# Nanobody substitutions against a putative addiction module antidote protein

The target is a bacterial putative addiction module antidote protein.

Target sequence: MAIKTKPFDIAEHLNTPEDIREFLKEAADTGDEVDFIHALNTAARAKGMSEVAREAGVTRASLYKSLADGGNPNFTTVSKVAKALGCKLSVA

Starting nanobody, numbered sequentially rather than by an antibody scheme: QLQLVESGGGLVQAGGSLRLSCTASGSTRGMGWFRQGPGKEREFVAYISRSGGRTYYADSVKGRFTISRDNAKNTLYLQMNSLKSEDTAVYYCAAITGSYYEFDVWGKGTRVTVSS

Predicted structure:
Amino acid sequence: MAIKTKPFDIAEHLNTPEDIREFLKEAADTGDEVDFIHALNTAARAKGMSEVAREAGVTRASLYKSLADGGNPNFTTVSKVAKALGCKLSVA
Amino acid sequence: QLQLVESGGGLVQAGGSLRLSCTASGSTRGMGWFRQGPGKEREFVAYISRSGGRTYYADSVKGRFTISRDNAKNTLYLQMNSLKSEDTAVYYCAAITGSYYEFDVWGKGTRVTVSS
């Protein structure tokens, strides 16, 4: 179903690993875990869900489910996805 | 409920410049400008992140338009230079307030007419 207003999809503008890292950093700075999971979904769509899933060691279906609205991935999954996106999780 | 009010639209000659403003009634996440030309669908013009550190532009306006924001005043700007007749449109301010990185609040729009 087409929407009359053409949506802006930020994933279409995350063209380099640095774009992805800065996007995830900005999302992480909110301190809201749900926002960060949605940001991981957006970044994974930008890089390619199949590629991210392969690098993270999960199926594409599992990745989609984990990062979807209402998903609650465990830390291991979050860490693997972040690494597949070119990021390292750290404590400051 | 968050309100967005655009201003700064008007008639300008081709090659000219115009600055649009949008005042938000509260804080927002990312913000953007969209436009709708005569007989066309609404199209993306520019995006700026909450912090202002990330900006993205439609190819048709790159190098000519600059998006900026002042979070202390809850105000979004669009500096439009080297205007062309193709830039004639109603320009809409839009904001992201929820978690989904989708624009969920929209202004009423301000009309920009570029004459030759």
């Amino acid at each position: 179903m087409a929407i009359k207003t053409k949506p802006f999809d930020i994933a279409e503008h995350l063209n380099t690993p640095e774009d992805i890292r800065e996007f995830l950093k900005e999302a992480a700075d909110t301190g809201d875990e749900v926002d960060f999971i949605h940001a991981l979904n957006t970044a994974a769509r930008a890089k390619g869900m199949s590629e991210v899933a392969r690098e993270a060691g999960v199926t594409r279906a599992s990745l989609y489910k984990s990062l979807a609205d209402g998903g609650n991935p465990n830390f291991t999954t979050v860490s693997k996805v972040a690494k597949a996106l070119g990021c390292k999780l750290s404590v400051a | 409920q968050l309100q967005l009010v655009e201003s700064g639209g008007g008639l300008v000659q081709a090659g000219g410049s115009l600055r649009l403003s949008c005042t938000a009634s509260g804080s927002t996440r990312g913000m953007g400008w969209f436009r709708q030309g005569p007989g066309k669908e609404r199209e993306f013009v520019a995006y700026i992140s909450r912090s202002g550190g990330r900006t993205y532009y439609a190819d048709s306006v790159k190098g000519r338009f600059t998006i900026s924001r002042d979070n202390a005043k809850n105000t979004l700007y669009l500096q439009m230079n080297s205007l062309k007749s193709e830039d004639t449109a109603v320009y809409y301010c839009a904001a992201i307030t929820g978690s989904y990185y989708e624009f969920d609040v929209w202004g009423k729009g301000t009309r920009v007419t570029v004459s030759s």

All structures and effects on binding described here come from computation, not from experiment.

## Design 1: F103V

Binder Phe103 rests against target Phe8. After F103V, the binder is predicted to hold the target more loosely than the starting reference does. No reliable pose emerges, so the loss of aromatic packing is only a tentative explanation. Phe103 stays.

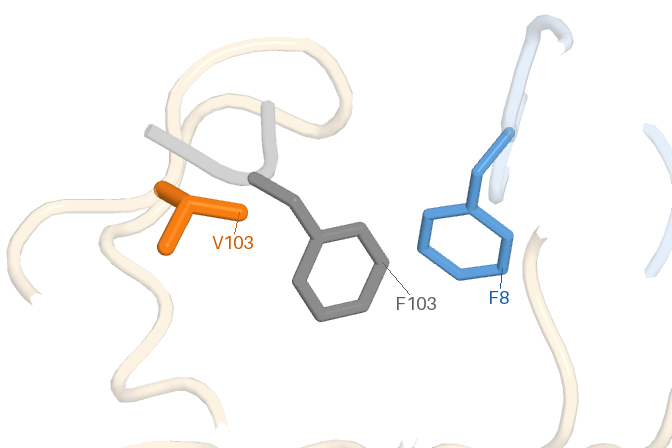
F103V beside target Phe8, with the old side chain gray, the new one orange and the target blue. Dashes in these pictures mark polar contacts in a single prediction; the text goes by what most predictions agree on, which may be fewer bonds.

## Design 2: S51T, G53R, R54L

Binder Ser51 hydrogen-bonds to target Glu26, and Gly53 has no stable contact. Binder Arg54 lies against target Asp19 and Glu22, forming a salt bridge with the former. Applied to the reference, these substitutions are predicted to favor binding, and all three carry forward.

Thr51 adds packing and a backbone hydrogen bond at target Glu26, Arg53 pairs with target Asp29, and Leu54 covers target Glu22, Phe23 and Glu26. Nonpolar packing beside a positive charge may suit this acidic helix, though no single substitution can be credited.

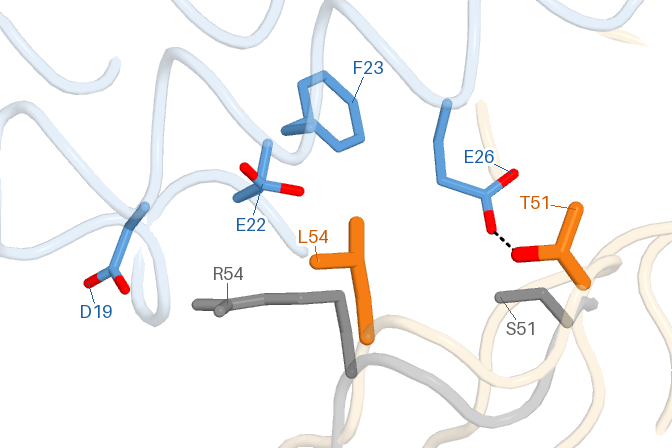
R54L and S51T with target Asp19, Glu22, Phe23 and Glu26.

## Design 3: E102D

Binder Glu102 makes no lasting target contact. Carrying E102D, the binder is essentially unchanged from the reference in predicted binding. The shorter acid finds no partner either, which probably explains the indifference. Glu102 stays.

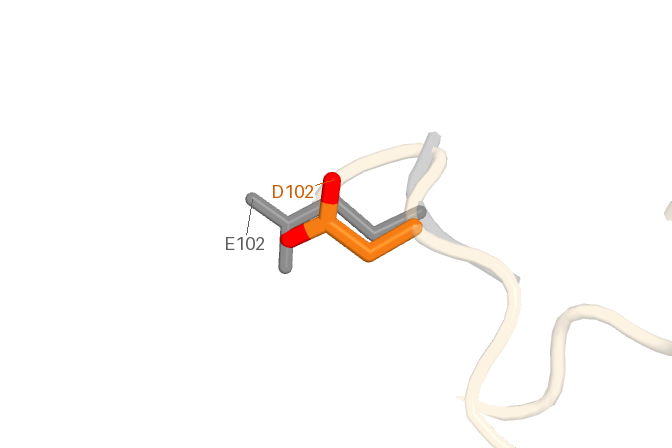
E102D, with no target residue near enough to draw.

## Design 4: T51S, R53G, L54S

Binder Thr51 engages target Glu26, Arg53 pairs with target Asp29, and Leu54 covers target Glu22, Phe23 and Glu26. In this binder, the three substitutions reduce computed binding and are dropped.

Ser51 keeps a hydrogen bond, but the salt bridge disappears and Ser54 only grazes the helix. The smaller residues probably leave too much of it uncovered.

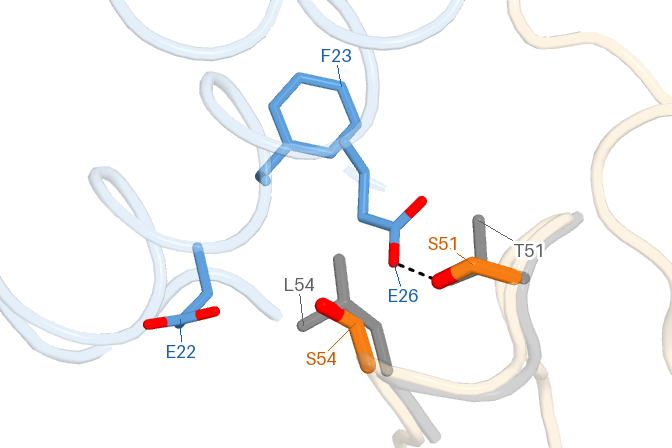
L54S and T51S with target Glu22, Phe23 and Glu26.

## Design 5: R29I, L54S, Y101F

Binder Arg29 forms salt bridges with target Asp32 and Asp35, Leu54 covers the helix around target Phe23, and Tyr101 contacts target Ile10, Phe23, His38 and Ala39. The prediction is that these substitutions may render the binder less potent at binding than the reference, which stands.

Ile29 has no stable partner, Ser54 hardly reaches the target, and Phe101 keeps target Phe23 and Ala39. Lost charge pairing and lost packing could both contribute.

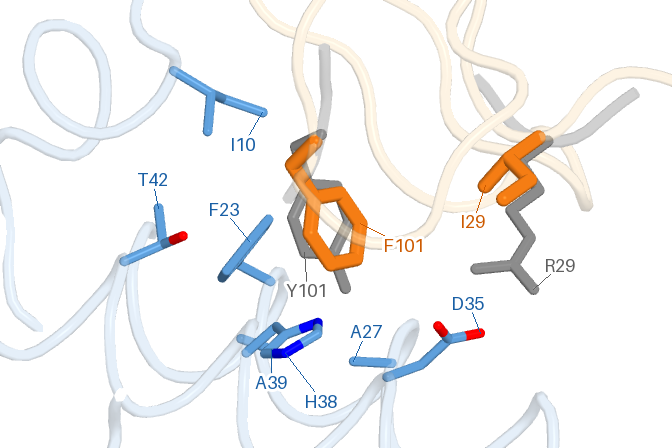
Y101F and R29I with target residues including Phe23, Asp35 and Ala39.

## Design 6: R29K, Y100R, Y101F

Binder Arg29 pairs with target Asp32 and Asp35, Tyr100 leans on target His38 and Asp69, and Tyr101 contacts target Ile10, Phe23, His38 and Ala39. After these substitutions, the binder is expected to hold the target more tightly than the reference does. All three carry forward.

Lys29 retains the bridge to target Asp35, Arg100 forms one with target Asp69, and Phe101 sits among target Phe23, Asp35, His38 and Ala39. Binder Arg53 also switches from target Asp29 to Glu22. Better charge matching is plausible, but the individual effects are not separated.

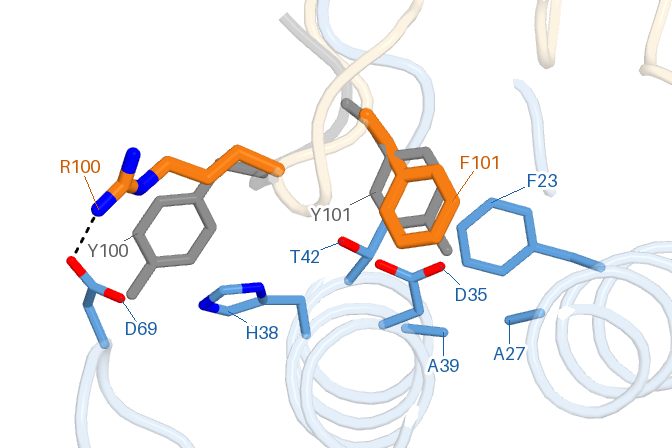
Y101F and Y100R with target residues including Phe23, His38, Ala39 and Asp69.

## Design 7: F103K

Binder Phe103 still contacts target Phe8. Applied to the reference, F103K disfavors modelled binding and is not kept. Lys103 makes no persistent contact and the pose shifts. Together with the valine result, this suggests that the ring helps seat the target's N-terminal loop.

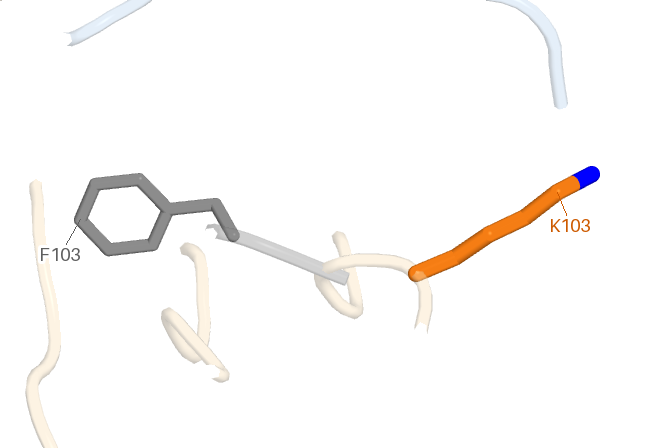
F103K, with the old binder laid onto the new pose and no target residue near enough to draw.

## Design 8: S49G, R100W, F101M

Binder Ser49 hydrogen-bonds to target Glu26, Arg100 pairs with target Asp69, and Phe101 contacts target Phe23, Asp35, His38 and Ala39. Carrying these substitutions, the binder is greatly impaired in predicted binding relative to the reference, which stands.

Trp100 spreads over both target helices, including the surface Phe101 occupied, while Met101 touches target Ile10 and Phe23. That broad packing apparently cannot make up for the missing hydrogen bond, salt bridge and phenyl ring.

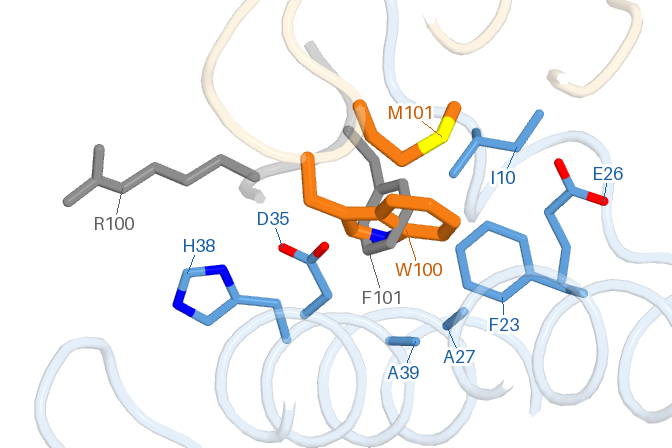
R100W and F101M with target residues including Ile10, Phe23, Asp35 and His38.

## Design 9: Y47L, G52R, F103I

Binder Tyr47 contacts target Phe8 and Ile10, Gly52 grazes target Glu26, and Phe103 meets target Phe8. In this binder, the substitutions sharply reduce predicted binding and are discarded.

Leu47 keeps both partners, Arg52 gains no salt bridge, and Ile103 scarcely reaches target Phe8. Removing two aromatic rings from around that residue may be the main cost.

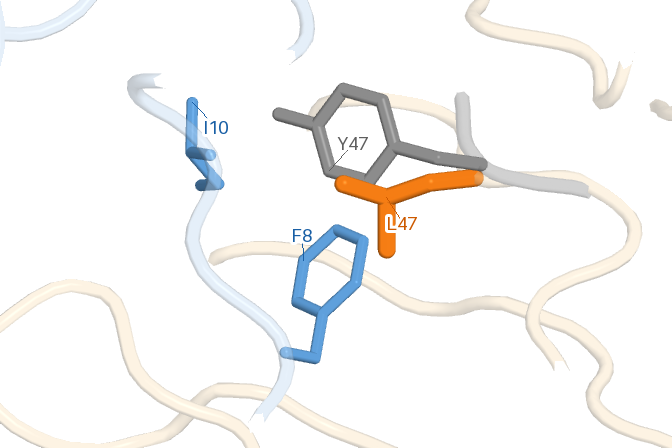
Y47L with target Phe8 and Ile10.

## Design 10: K29A

Binder Lys29 forms a salt bridge with target Asp35. As modelled, K29A may render the binder less potent at binding than the reference. Ala29 has no stable contact, and although other contacts rearrange, the lost charge pair is the simplest explanation. Lys29 stays.

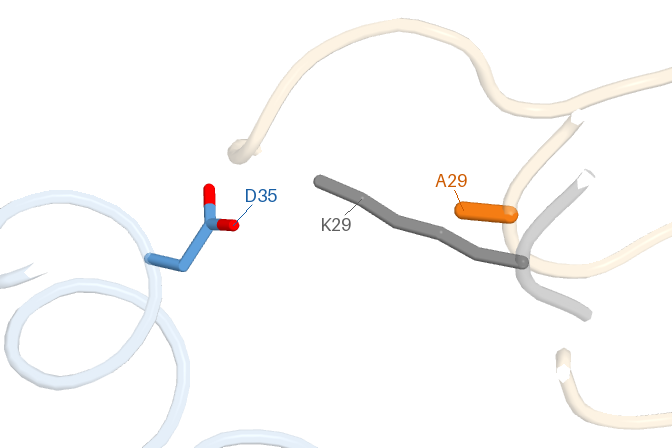
K29A with target Asp35.

## Design 11: T55I

Binder Thr55 has no consistent target contact. After T55I, the binder is predicted to hold the target more tightly than the reference does, and Ile55 carries forward. It has no stable partner either, but neighboring Leu54 now also reaches target Asp19, so the benefit may be indirect.

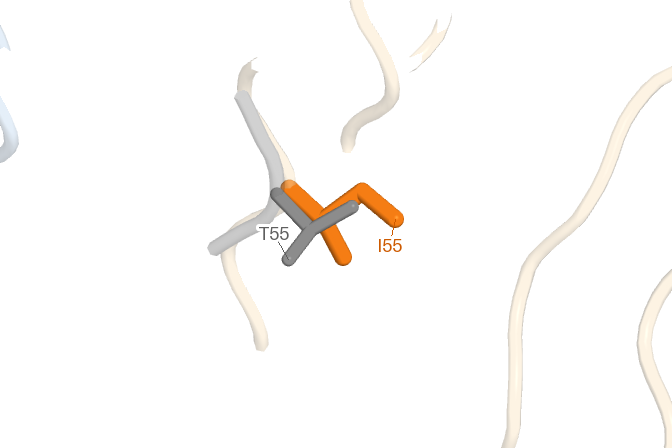
T55I, with no target residue within drawing range.

## Design 12: T28S

Binder Thr28 makes no sustained contact with the target. Applied to the reference, T28S favors computed binding and is adopted.

Ser28 also lacks a partner. Elsewhere, binder Phe34, Glu41 and Arg42 gain packing with target Thr5, Lys6 and Ile3, respectively, while binder Tyr47 leaves target Phe8. The contacts do not explain how serine brings this about.

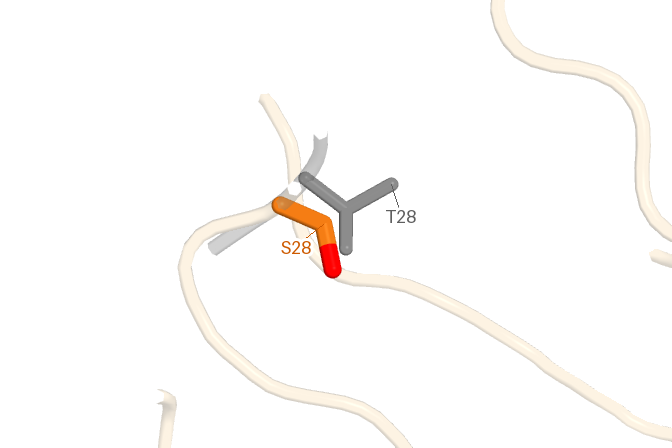
T28S, with no target residue close enough to show.

## Design 13: F101L

Binder Phe101 now sits among target Phe23, Ala27, Asp35 and Ala39. Carrying F101L, the binder is severely impaired in predicted binding relative to the reference. Leu101 reaches only target Ile10 and Phe23, suggesting that the larger, flat ring is needed to span the two helices. Phe101 stays.

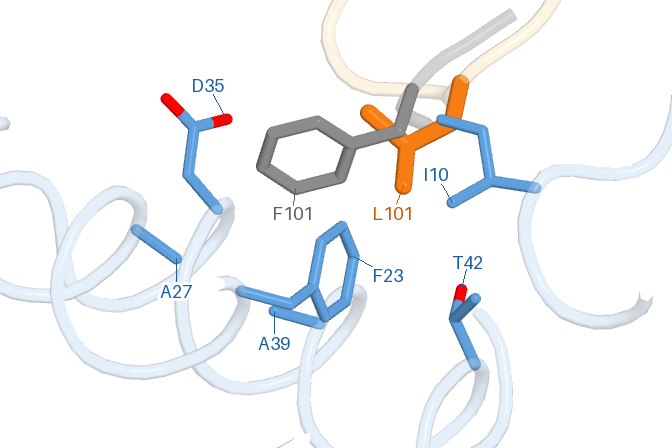
F101L with target residues including Ile10, Phe23, Ala27, Asp35 and Ala39.

## Design 14: K29I, T51S, L54N

Binder Lys29 pairs with target Asp35, Thr51 packs against and hydrogen-bonds to target Glu26, and Leu54 covers target Asp19, Glu22 and Phe23. In this binder, the substitutions strongly reduce modelled binding, and none is kept.

Ile29 only brushes the target, Ser51 hydrogen-bonds without packing, and Asn54 retains just target Glu22. Losing a salt bridge along with nonpolar contact probably outweighs the hydrogen bonds that binder Ser99 gains with target His38.

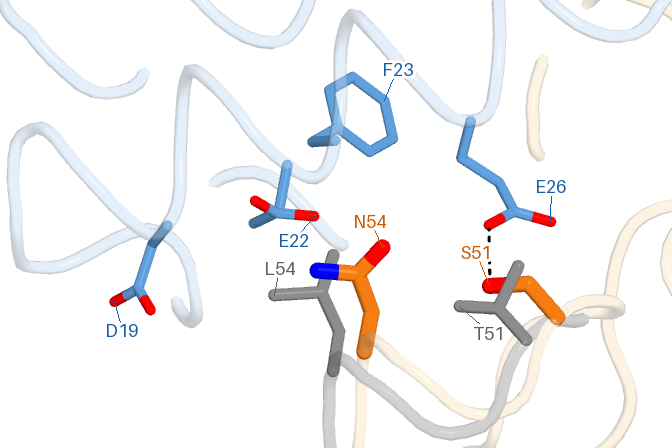
L54N and T51S with target Asp19, Glu22, Phe23 and Glu26.

## Design 15: K29R, L54R, F101Y

These substitutions restore starting residues. Binder Lys29 pairs with target Asp35, while Leu54 and Phe101 both contact target Phe23 and its surroundings. By prediction, the reversions may render the binder far less potent at binding than the reference, which stands.

Arg29 keeps the salt bridge. Arg54 gains one with target Asp19 but leaves Phe23, and Tyr101 lacks the contacts with target Ala27 and Asp35. Close hydrophobic fit seems to matter more here than an added charge pair.

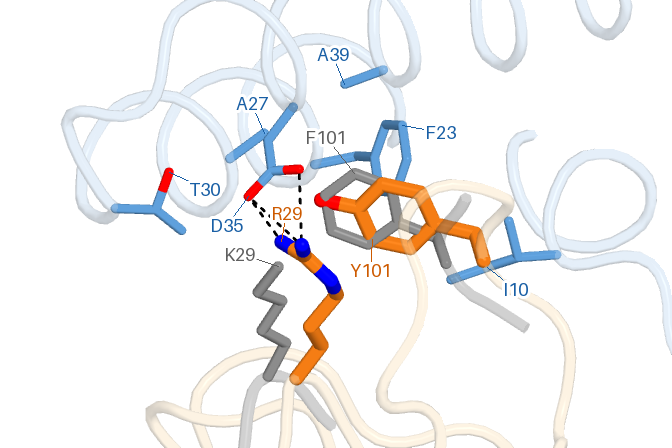
F101Y and K29R with target residues including Phe23, Ala27, Asp35 and Ala39.

## Design 16: T51H

Binder Thr51 offers target Glu26 both packing and a hydrogen bond. After T51H, the binder is expected to hold the target more loosely than the reference does. His51 still packs there but hydrogen-bonds only through the backbone, so the small hydroxyl side chain probably suits this carboxylate better. Thr51 stays.

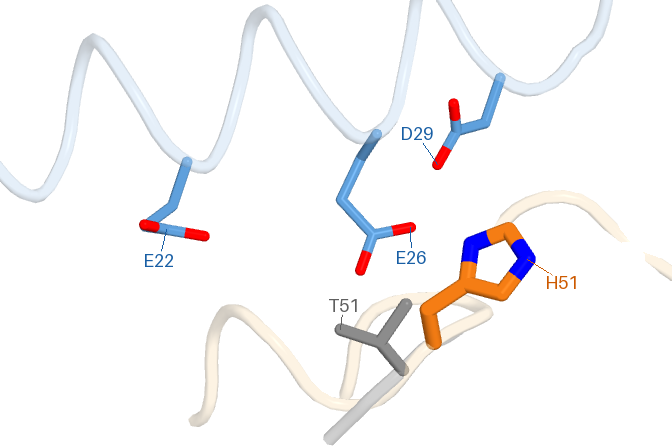
T51H with target Glu22, Glu26 and Asp29.

## Design 17: K29N, R53Y, L54F

Binder Lys29 and Arg53 pair with target Asp35 and Glu22, respectively, and Leu54 covers target Asp19, Glu22 and Phe23. Applied to the reference, the substitutions heavily disfavor predicted binding and are dropped.

Phe54 extends to target Leu14 and Tyr53 lies against target Glu22, but Asn29 makes only glancing contact. The extra bulk likely cannot replace the lost salt bridges.

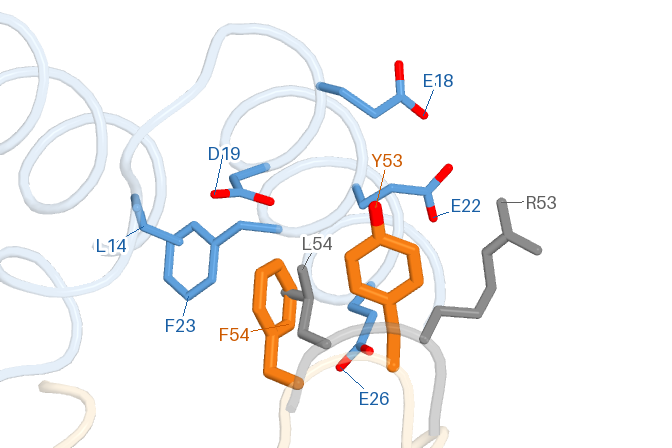
L54F and R53Y with target residues including Leu14, Asp19, Glu22 and Phe23.

## What this target wants from a binder

The best design is design 12, which carries T28S, R29K, S51T, G53R, R54L, T55I, Y100R and Y101F. It is predicted to bind far better than the starting nanobody, and its interface is modelled with confidence.

Final sequence: QLQLVESGGGLVQAGGSLRLSCTASGSSKGMGWFRQGPGKEREFVAYISRTGRLIYYADSVKGRFTISRDNAKNTLYLQMNSLKSEDTAVYYCAAITGSRFEFDVWGKGTRVTVSS

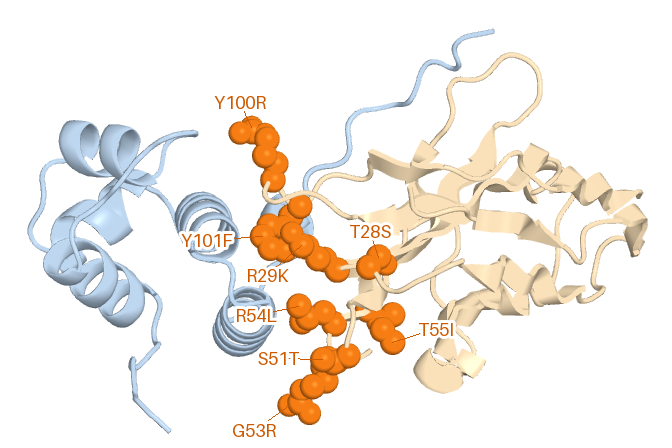
The final complex, with the target pale blue, the binder pale orange and side chains that differ from the start as orange spheres.

The predictions favor a hydrophobic center on target Phe23, supplied by binder Phe101 and Leu54, and an aromatic contact between binder Phe103 and target Phe8. Around these they favor positive side chains facing the target's acids: Lys29 at target Asp35, Arg53 at target Glu22 and Arg100 at target Asp69. Small hydroxyl residues, binder Ser49 and Thr51, suit target Glu26.

Single substitutions support the choices at binder positions 29, 51, 101 and 103, whereas those at 49, 53, 54 and 100 rest on combined changes. Ile55 and Ser28 also improve predicted binding, without stable target contacts of their own.

The predictions argue against replacing the rings at 101 and 103 with aliphatic side chains, placing lysine at 103 or histidine at 51, and removing the charge at 29. They also disfavor the tested combinations that make position 54 polar or trade salt bridges for aromatic bulk.